Swapping residues in a nanobody against a sigma-70 domain protein

The target was an RNA polymerase sigma-70 domain-containing protein from Paenibacillus cremeus.

Target sequence: MNFNCKGSEQMISPNLAHPLSSKELNIMLQDVESNKTKLIEHSLRYVVWVASKYEKYEDIEDLIQIGCIGLIIALHNMEGIGFEQYYYHVKEYVRCEIERYIENKERQKTK

Starting nanobody, numbered straight through rather than by an antibody scheme: EVQLVESGGGVVQPGGSLRLSCVASRIKGPILAMAWYRQTPGNQRDWLATILIFDMTFYADSVKGRFTVSRDNAKNTVYLQMNSLRPEDTALYYCRDRTHDYWGQGTLVTVSS

Predicted complex (target, then binder):
Amino acid sequence: MNFNCKGSEQMISPNLAHPLSSKELNIMLQDVESNKTKLIEHSLRYVVWVASKYEKYEDIEDLIQIGCIGLIIALHNMEGIGFEQYYYHVKEYVRCEIERYIENKERQKTK
Amino acid sequence: EVQLVESGGGVVQPGGSLRLSCVASRIKGPILAMAWYRQTPGNQRDWLATILIFDMTFYADSVKGRFTVSRDNAKNTVYLQMNSLRPEDTALYYCRDRTHDYWGQGTLVTVSS
């Protein structure tokens, strides 16, 4: 099933690189370290999409920064991740990093 | 384990400049996500700037236009160039590896006449 990064709930910049195909991912995941730059570049649309779901908590620019950190962490933890799991894997790290940031900020306000 | 050491702090007059360094050791490959923070007594650490891969940079509004973050991957070092310093910039300055969530021990910057 093909994934469309322009989901109905998302505002995605048209100037960002398109998501990688399964074939492109399969090739790049054979050597993540050598391809890390391209993996990041072609995952930015997806990071923006995930980050946009949290706009009521923080400015979108801050959320994109935090989401990019999540993407970088995801790429450090690629053991056992093939092309079929790539975007789910990235989504989980981006989401977790953003949510951890929001939760920590709220906890600091109450104390 | 990653180890971060800040340096370059000191005493400077208002309007002056300082360049802070953060040297990372025991790191494999280039620095991917590094941030600078500062802290005054009795307050939380305030985020100042982040540098990511592709030299993507982000700045807090309080320092935009005055501070510049950069890096030298050959030396595993991240820099914070601080210009047009003000007395309110007086603080203990920390670097943080956002990939592994390690902090340095800090370097003191004092801006006074």

Every structure and binding outcome here is a prediction, with no experimental measurement behind it.

The first trial made two swaps in the binder's CDR2 loop, F54→Y and F58→Y. Neither phenylalanine had known partners, because the starting design could not be placed reliably on the target. Relative to that design, the pair weakened the predicted interaction. Each ring gained a polar hydroxyl, but the placement stayed uncertain and offered no explanation.

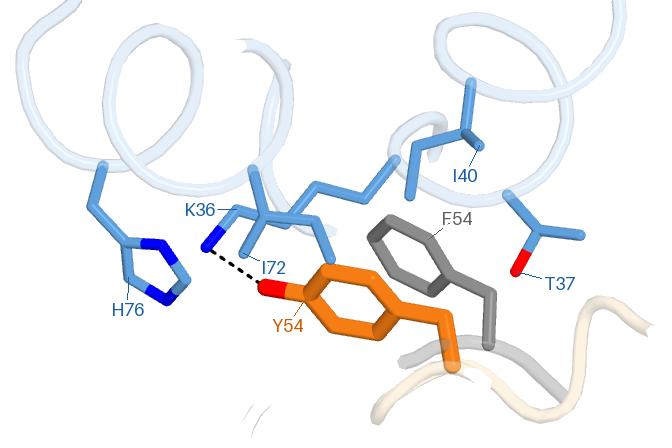
F54→Y near target K36, T37 and I40, with the old binder laid onto the new pose, the old side chain gray, the new one orange and target residues blue. Each close-up shows one of several predicted models, with close polar atoms joined by dashes; a bond that most other predictions lack is treated as absent in the text.

Trial 2 tried T50→N, also in CDR2, where the threonine likewise had no dependable contacts. The variant was predicted to bind less strongly than the start. Asparagine trades a compact, branched side chain for a longer amide, though without a trustworthy pose the cause was unclear.

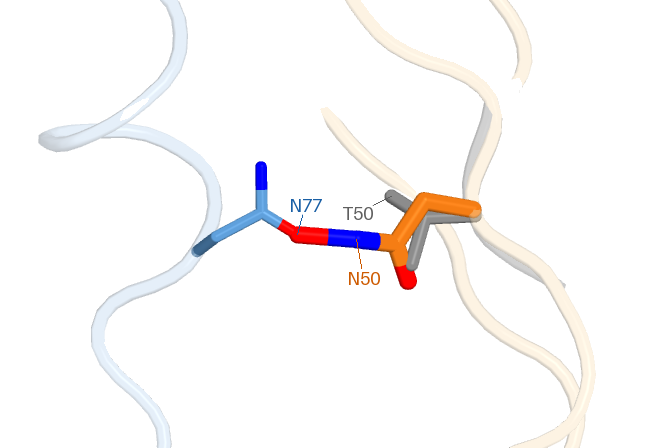
T50→N near target N77, with the old binder laid onto the new pose.

Trial 3 combined L32→N in CDR1 with T99→R in CDR3, two more positions with no established partners. The modeled complex suggested that the pair loosened binding. Both swaps added polarity, but the binder still had no settled place on the target, and neither could be blamed individually.

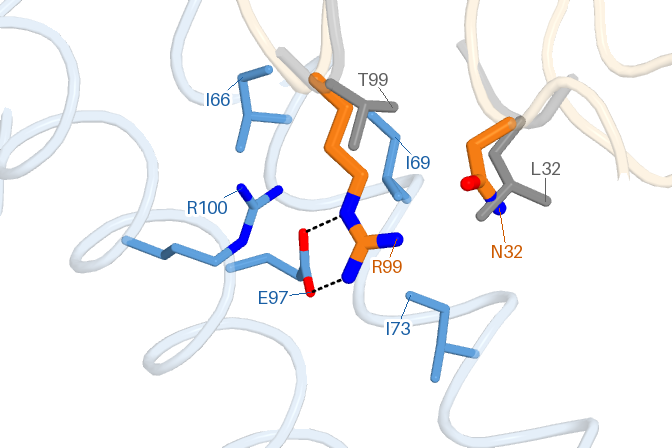
L32→N and T99→R near target I66, I69, I73 and E97, with the old binder laid onto the new pose.

Trial 4 made I53→W and F58→N in CDR2, again with no reliable picture of what the old residues touched. This form was predicted to grip the target less tightly. It gained a large ring at one position and lost a ring at the other, and its docking remained too doubtful to interpret.

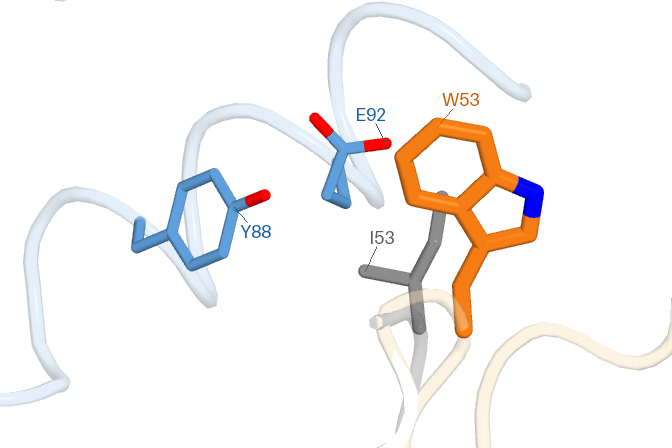
I53→W near target Y88 and E92, with the old binder laid onto the new pose.

Trial 5 changed two CDR3 neighbors whose contacts were also unknown, R98→L and T99→I. Following these swaps, the binder was expected to bind less tightly. The loop lost a positive charge and became greasier, but no convincing complex emerged, so the start remained the best design so far.

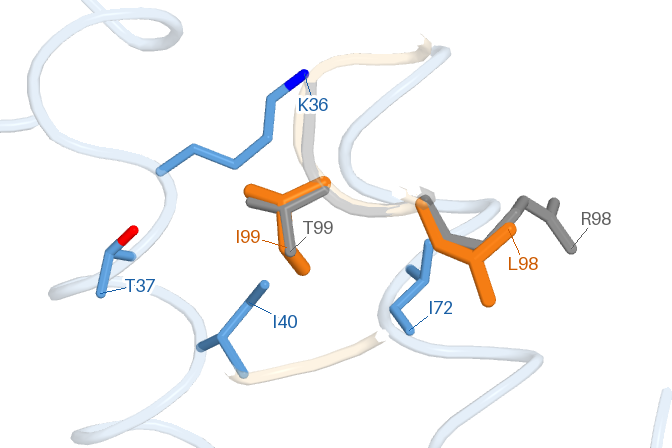
R98→L and T99→I near target K36, T37, I40 and I72, with the old binder laid onto the new pose.

Trial 6 made I31→L in CDR1, where the isoleucine had no identifiable partner. The binder bearing it was predicted to stick better than the start, and it became the best design so far. There was now a pose worth reading, yet L31 made no lasting contact with the target. Moving the side chain's branch away from the backbone may have helped the loop settle, but the contacts did not explain the gain.

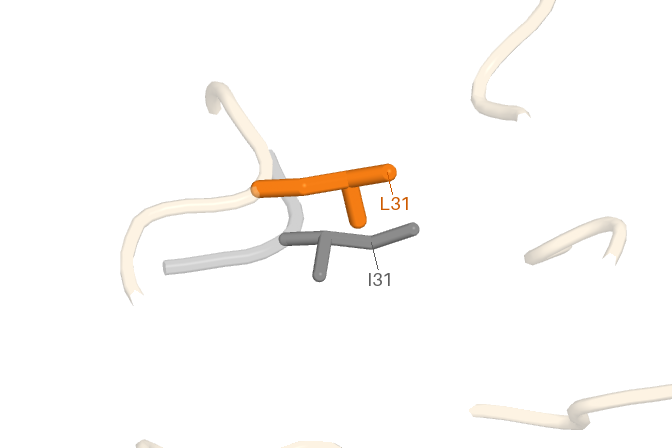
I31→L, with no target residue close enough to be drawn.

Trial 7, built on the L31 design, tried F58→S. The binder's phenylalanine had rested against target E61 and Q65. Relative to the best design so far, the swap made the predicted interaction much weaker, and the pose became unreliable. Glutamate and glutamine have carbon stems that a flat ring can lie on, and serine was probably too small to cover them.

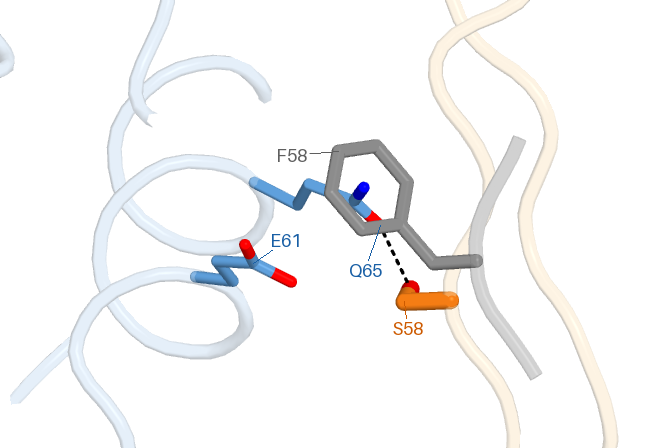
F58→S with target E61 and Q65.

Trial 8 made H100→R in CDR3, where the binder's histidine had leaned on target H76. The variant was expected to bind far less strongly, and it could no longer be docked with confidence. A long, charged, flexible arginine may have been a poor substitute for a compact ring lying against another ring.

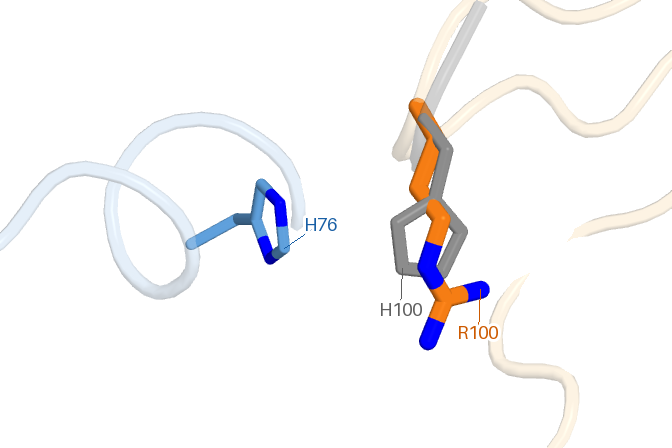
H100→R near target H76, with the variant laid onto the earlier design's pose.

Trial 9 made T99→I by itself. The CDR3 threonine had touched target I72 and H76. The modeled complex suggested that the swap tightened binding greatly, and it was carried forward alongside L31. I99 met the same two residues, so the gain likely came from a better match: isoleucine kept threonine's branched shape while replacing its hydroxyl with hydrocarbon next to a nonpolar target side chain. The same swap had been part of the unsuccessful trial 5, but that variant also carried R98→L and lacked L31.

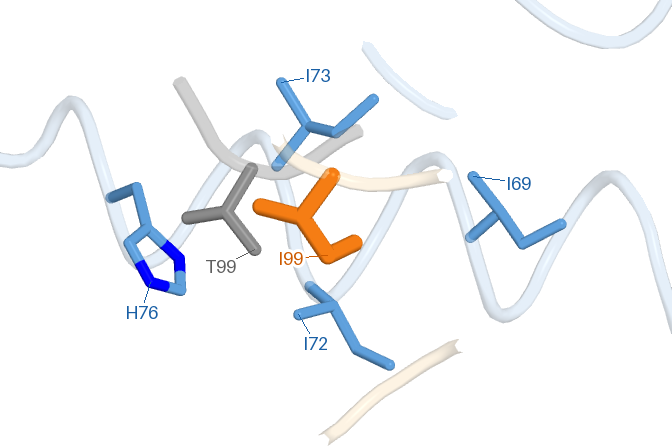
T99→I with target I69, I72, I73 and H76.

Trial 10 made F54→T in the design carrying L31 and I99. The binder's ring had spanned target T37, I40, E41 and L44, along one helix. This form was predicted to grip less tightly than the best design so far. T54 reached only I40. Elsewhere, binder I53 lost touch with target T37 and I40, and binder F58 with target E61, while binder L32 picked up target K36. The large ring thus appeared both to cover its own patch and to keep the rest of CDR2 seated.

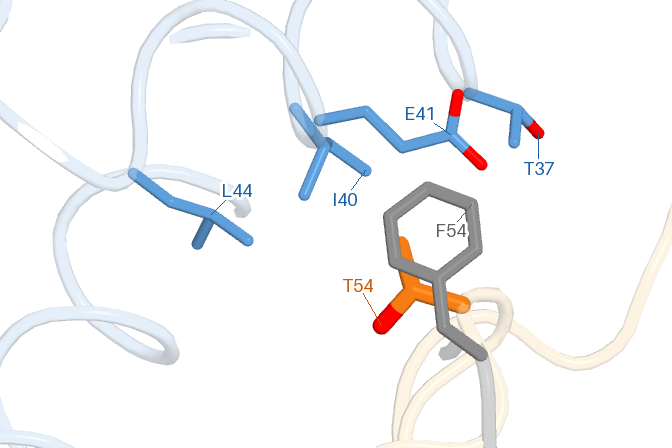
F54→T with target T37, I40, E41 and L44.

Trial 11 replaced the same ring, with the same partners, through F54→R. Following this swap, the binder was expected to bind much less tightly, and its position on the target became uncertain. Arginine could in principle have paired with target E41, but a charged group probably sat badly beside I40 and L44. Bulk alone did not seem to be enough.

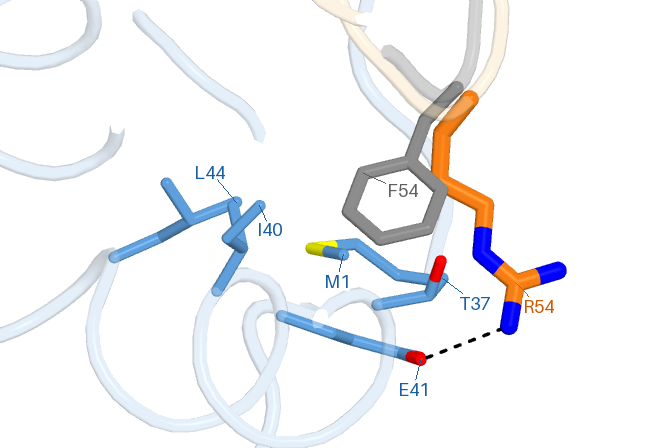
F54→R with target T37, I40, E41 and L44.

Trial 12 moved one position back with I53→F. The binder's isoleucine had nestled against target T37 and I40. The binder bearing the swap was predicted to stick worse than the best design so far. F53 kept both partners, so the contacts did not account for the drop. A branched side chain may simply have fitted better than a broad ring.

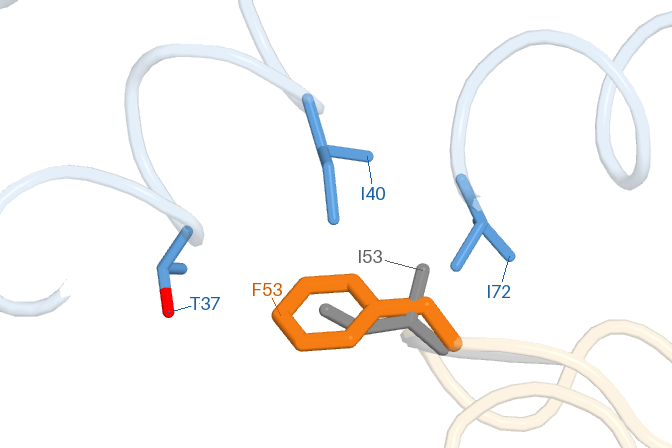
I53→F with target T37, I40 and I72.

Trial 13 tried F58→L, at the ring that lay over target E61 and Q65. Relative to the best design so far, it made the computed interaction far weaker and left no credible binding arrangement. Leucine is hydrophobic and fairly large, so together with the serine result, this suggested that the site depended on the reach or flat face of phenylalanine.

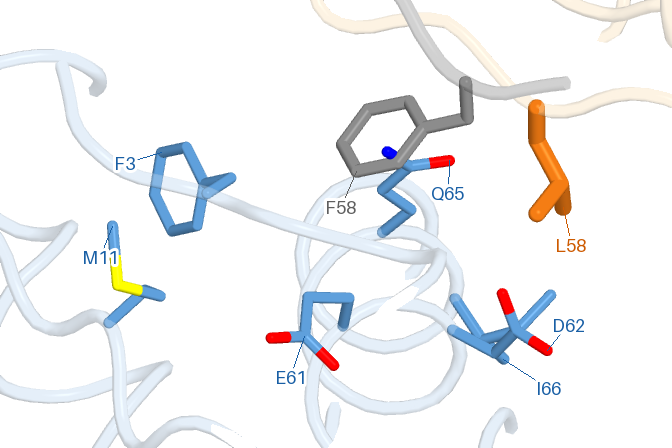
F58→L with target E61, D62, Q65 and I66.

Trial 14 made L32→R and A33→K in CDR1. The leucine had pressed on target I72, while the alanine only grazed target I69 and I72. The variant was predicted to bind much less strongly, and its docking was no longer dependable. Two long, positive side chains were likely hard to fit against those isoleucines, although their separate effects could not be told apart.

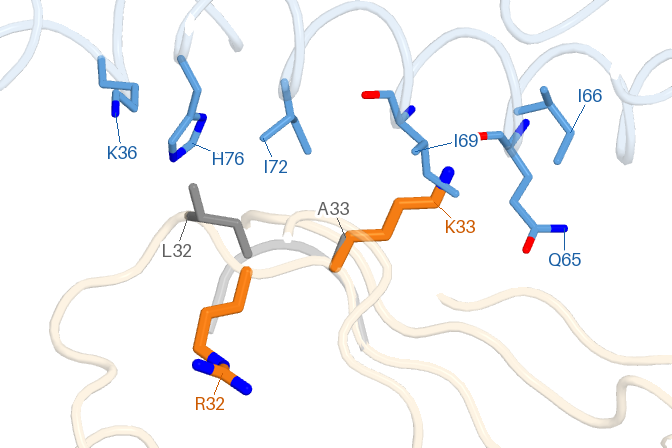
L32→R and A33→K near target I69, I72 and H76, with the variant laid onto the earlier design's pose.

Trial 15 made T50→S. The binder's threonine had both hydrogen-bonded to target Q65 and packed against it. The modeled complex suggested that the swap loosened binding sharply, with no secure pose remaining. Serine keeps the hydroxyl and lacks only a methyl group, so that methyl may have supplied packing or held the hydroxyl in position. Asparagine, which had also fared worse earlier, lacks this branch too.

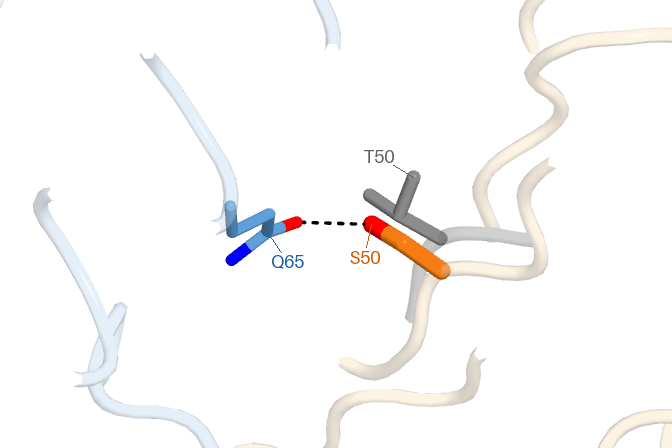
T50→S with target Q65.

Trial 16 tried R98→Y in CDR3, where the binder's arginine had lain against target I69. This form was predicted to grip far less tightly, and it could not be placed reliably. A rigid ring may have been unable to follow the path of arginine's flexible stem, and it also gave up the positive charge.

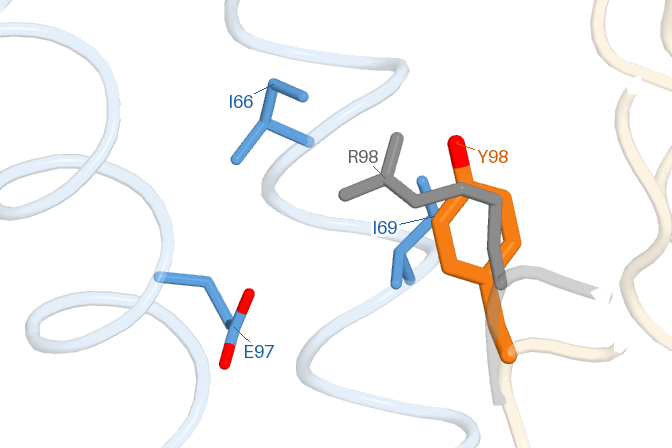
R98→Y with target I66, I69 and E97.

Trial 17 made R98→G, removing the side chain that met target I69. Following the swap, the binder was expected to bind much less tightly, again with a doubtful pose. Glycine offered nothing to pack with and may have made the loop floppier. With both a large and a tiny replacement faring badly, arginine's combination of reach and charge seemed to matter.

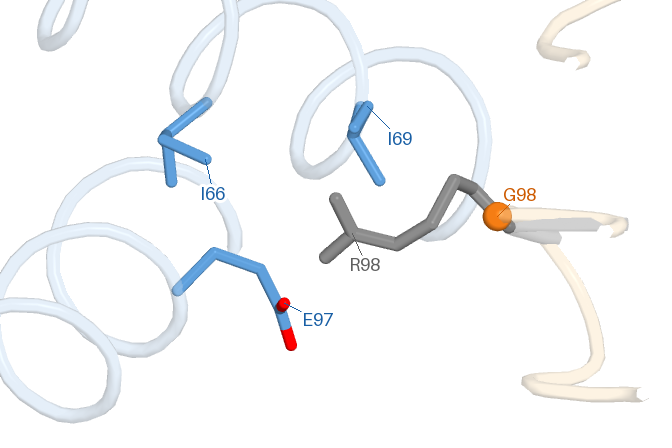
R98→G with target I66, I69 and E97.

Trial 18 made L32→P, at the CDR1 leucine resting on target I72. The binder bearing it was predicted to stick far worse than the best design so far, and no clear binding mode survived. Proline has less reach and restricts the backbone, so it may have lost the I72 contact or bent the loop.

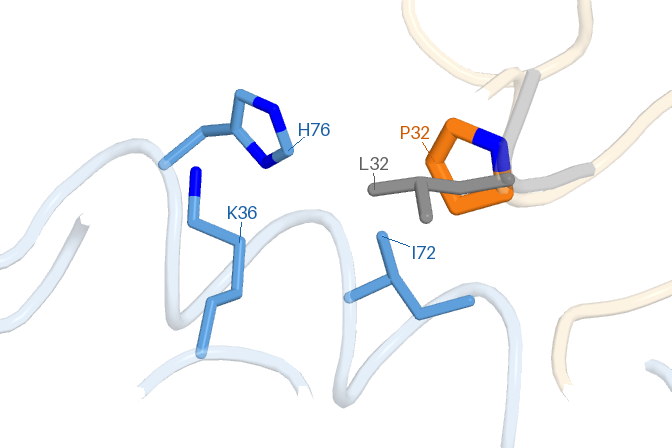
L32→P near target K36, I72 and H76, with the variant laid onto the earlier design's pose.

Trial 19 paired L31→P with I99→V. The binder's L31 had no persistent target contact, while its I99 sat against target I72 and H76. Relative to the best design so far, the pair strengthened the predicted interaction, and both swaps were kept. P31 made no regular contact either, and V99 retained both partners. Proline may have steadied CDR1, or the shorter valine may have fitted more neatly, but neither was tested alone.

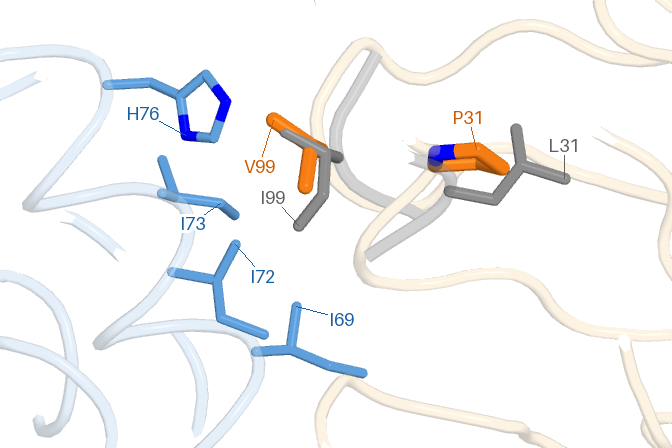
L31→P and I99→V with target I69, I72, I73 and H76.

That design was the overall best. It differed from the start only by I31→P and T99→V, yet it had far better predicted binding and a confidently modeled interface.

Final nanobody: EVQLVESGGGVVQPGGSLRLSCVASRIKGPPLAMAWYRQTPGNQRDWLATILIFDMTFYADSVKGRFTVSRDNAKNTVYLQMNSLRPEDTALYYCRDRVHDYWGQGTLVTVSS

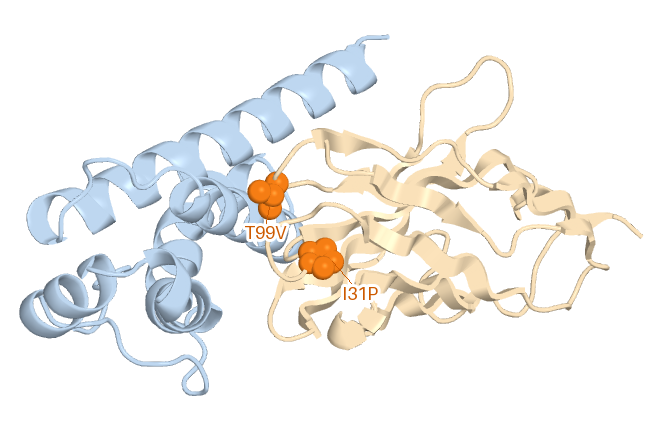
The whole final complex, with the target pale blue, the binder pale orange and the side chains that differ from the start shown as orange spheres.

For this target, the predictions favored a binder that covered its helices with closely fitted, mostly nonpolar side chains. The patch formed by target T37, I40, E41 and L44 was best served by phenylalanine at binder position 54, with isoleucine at 53 sharing T37 and I40. Target Q65 was met by binder F58, which also covered target E61, by the framework residue W47, and by T50, which supplied both packing and a hydrogen bond.

Around target I69, I72 and H76, the models preferred leucine at binder position 32 and a branched hydrophobic residue, valine or isoleucine, at 99. Binder L52 and R98 lay against target I69, and in the final complex R98 also formed a salt bridge with target E97, a plausible reason to keep arginine there. Histidine was preferred to arginine at binder position 100, although it was not among the final contacts. Position 31 mattered without a steady contact of its own, perhaps through loop shape.

The predictions argued against shrinking the binder's F54, F58 or T50, putting a ring at 53, replacing R98, placing proline at 32, or introducing positive charges beside the target's nonpolar patches. Even conservative swaps such as T50→S and F58→L carried large predicted costs, so shape appeared to count as much as chemical class.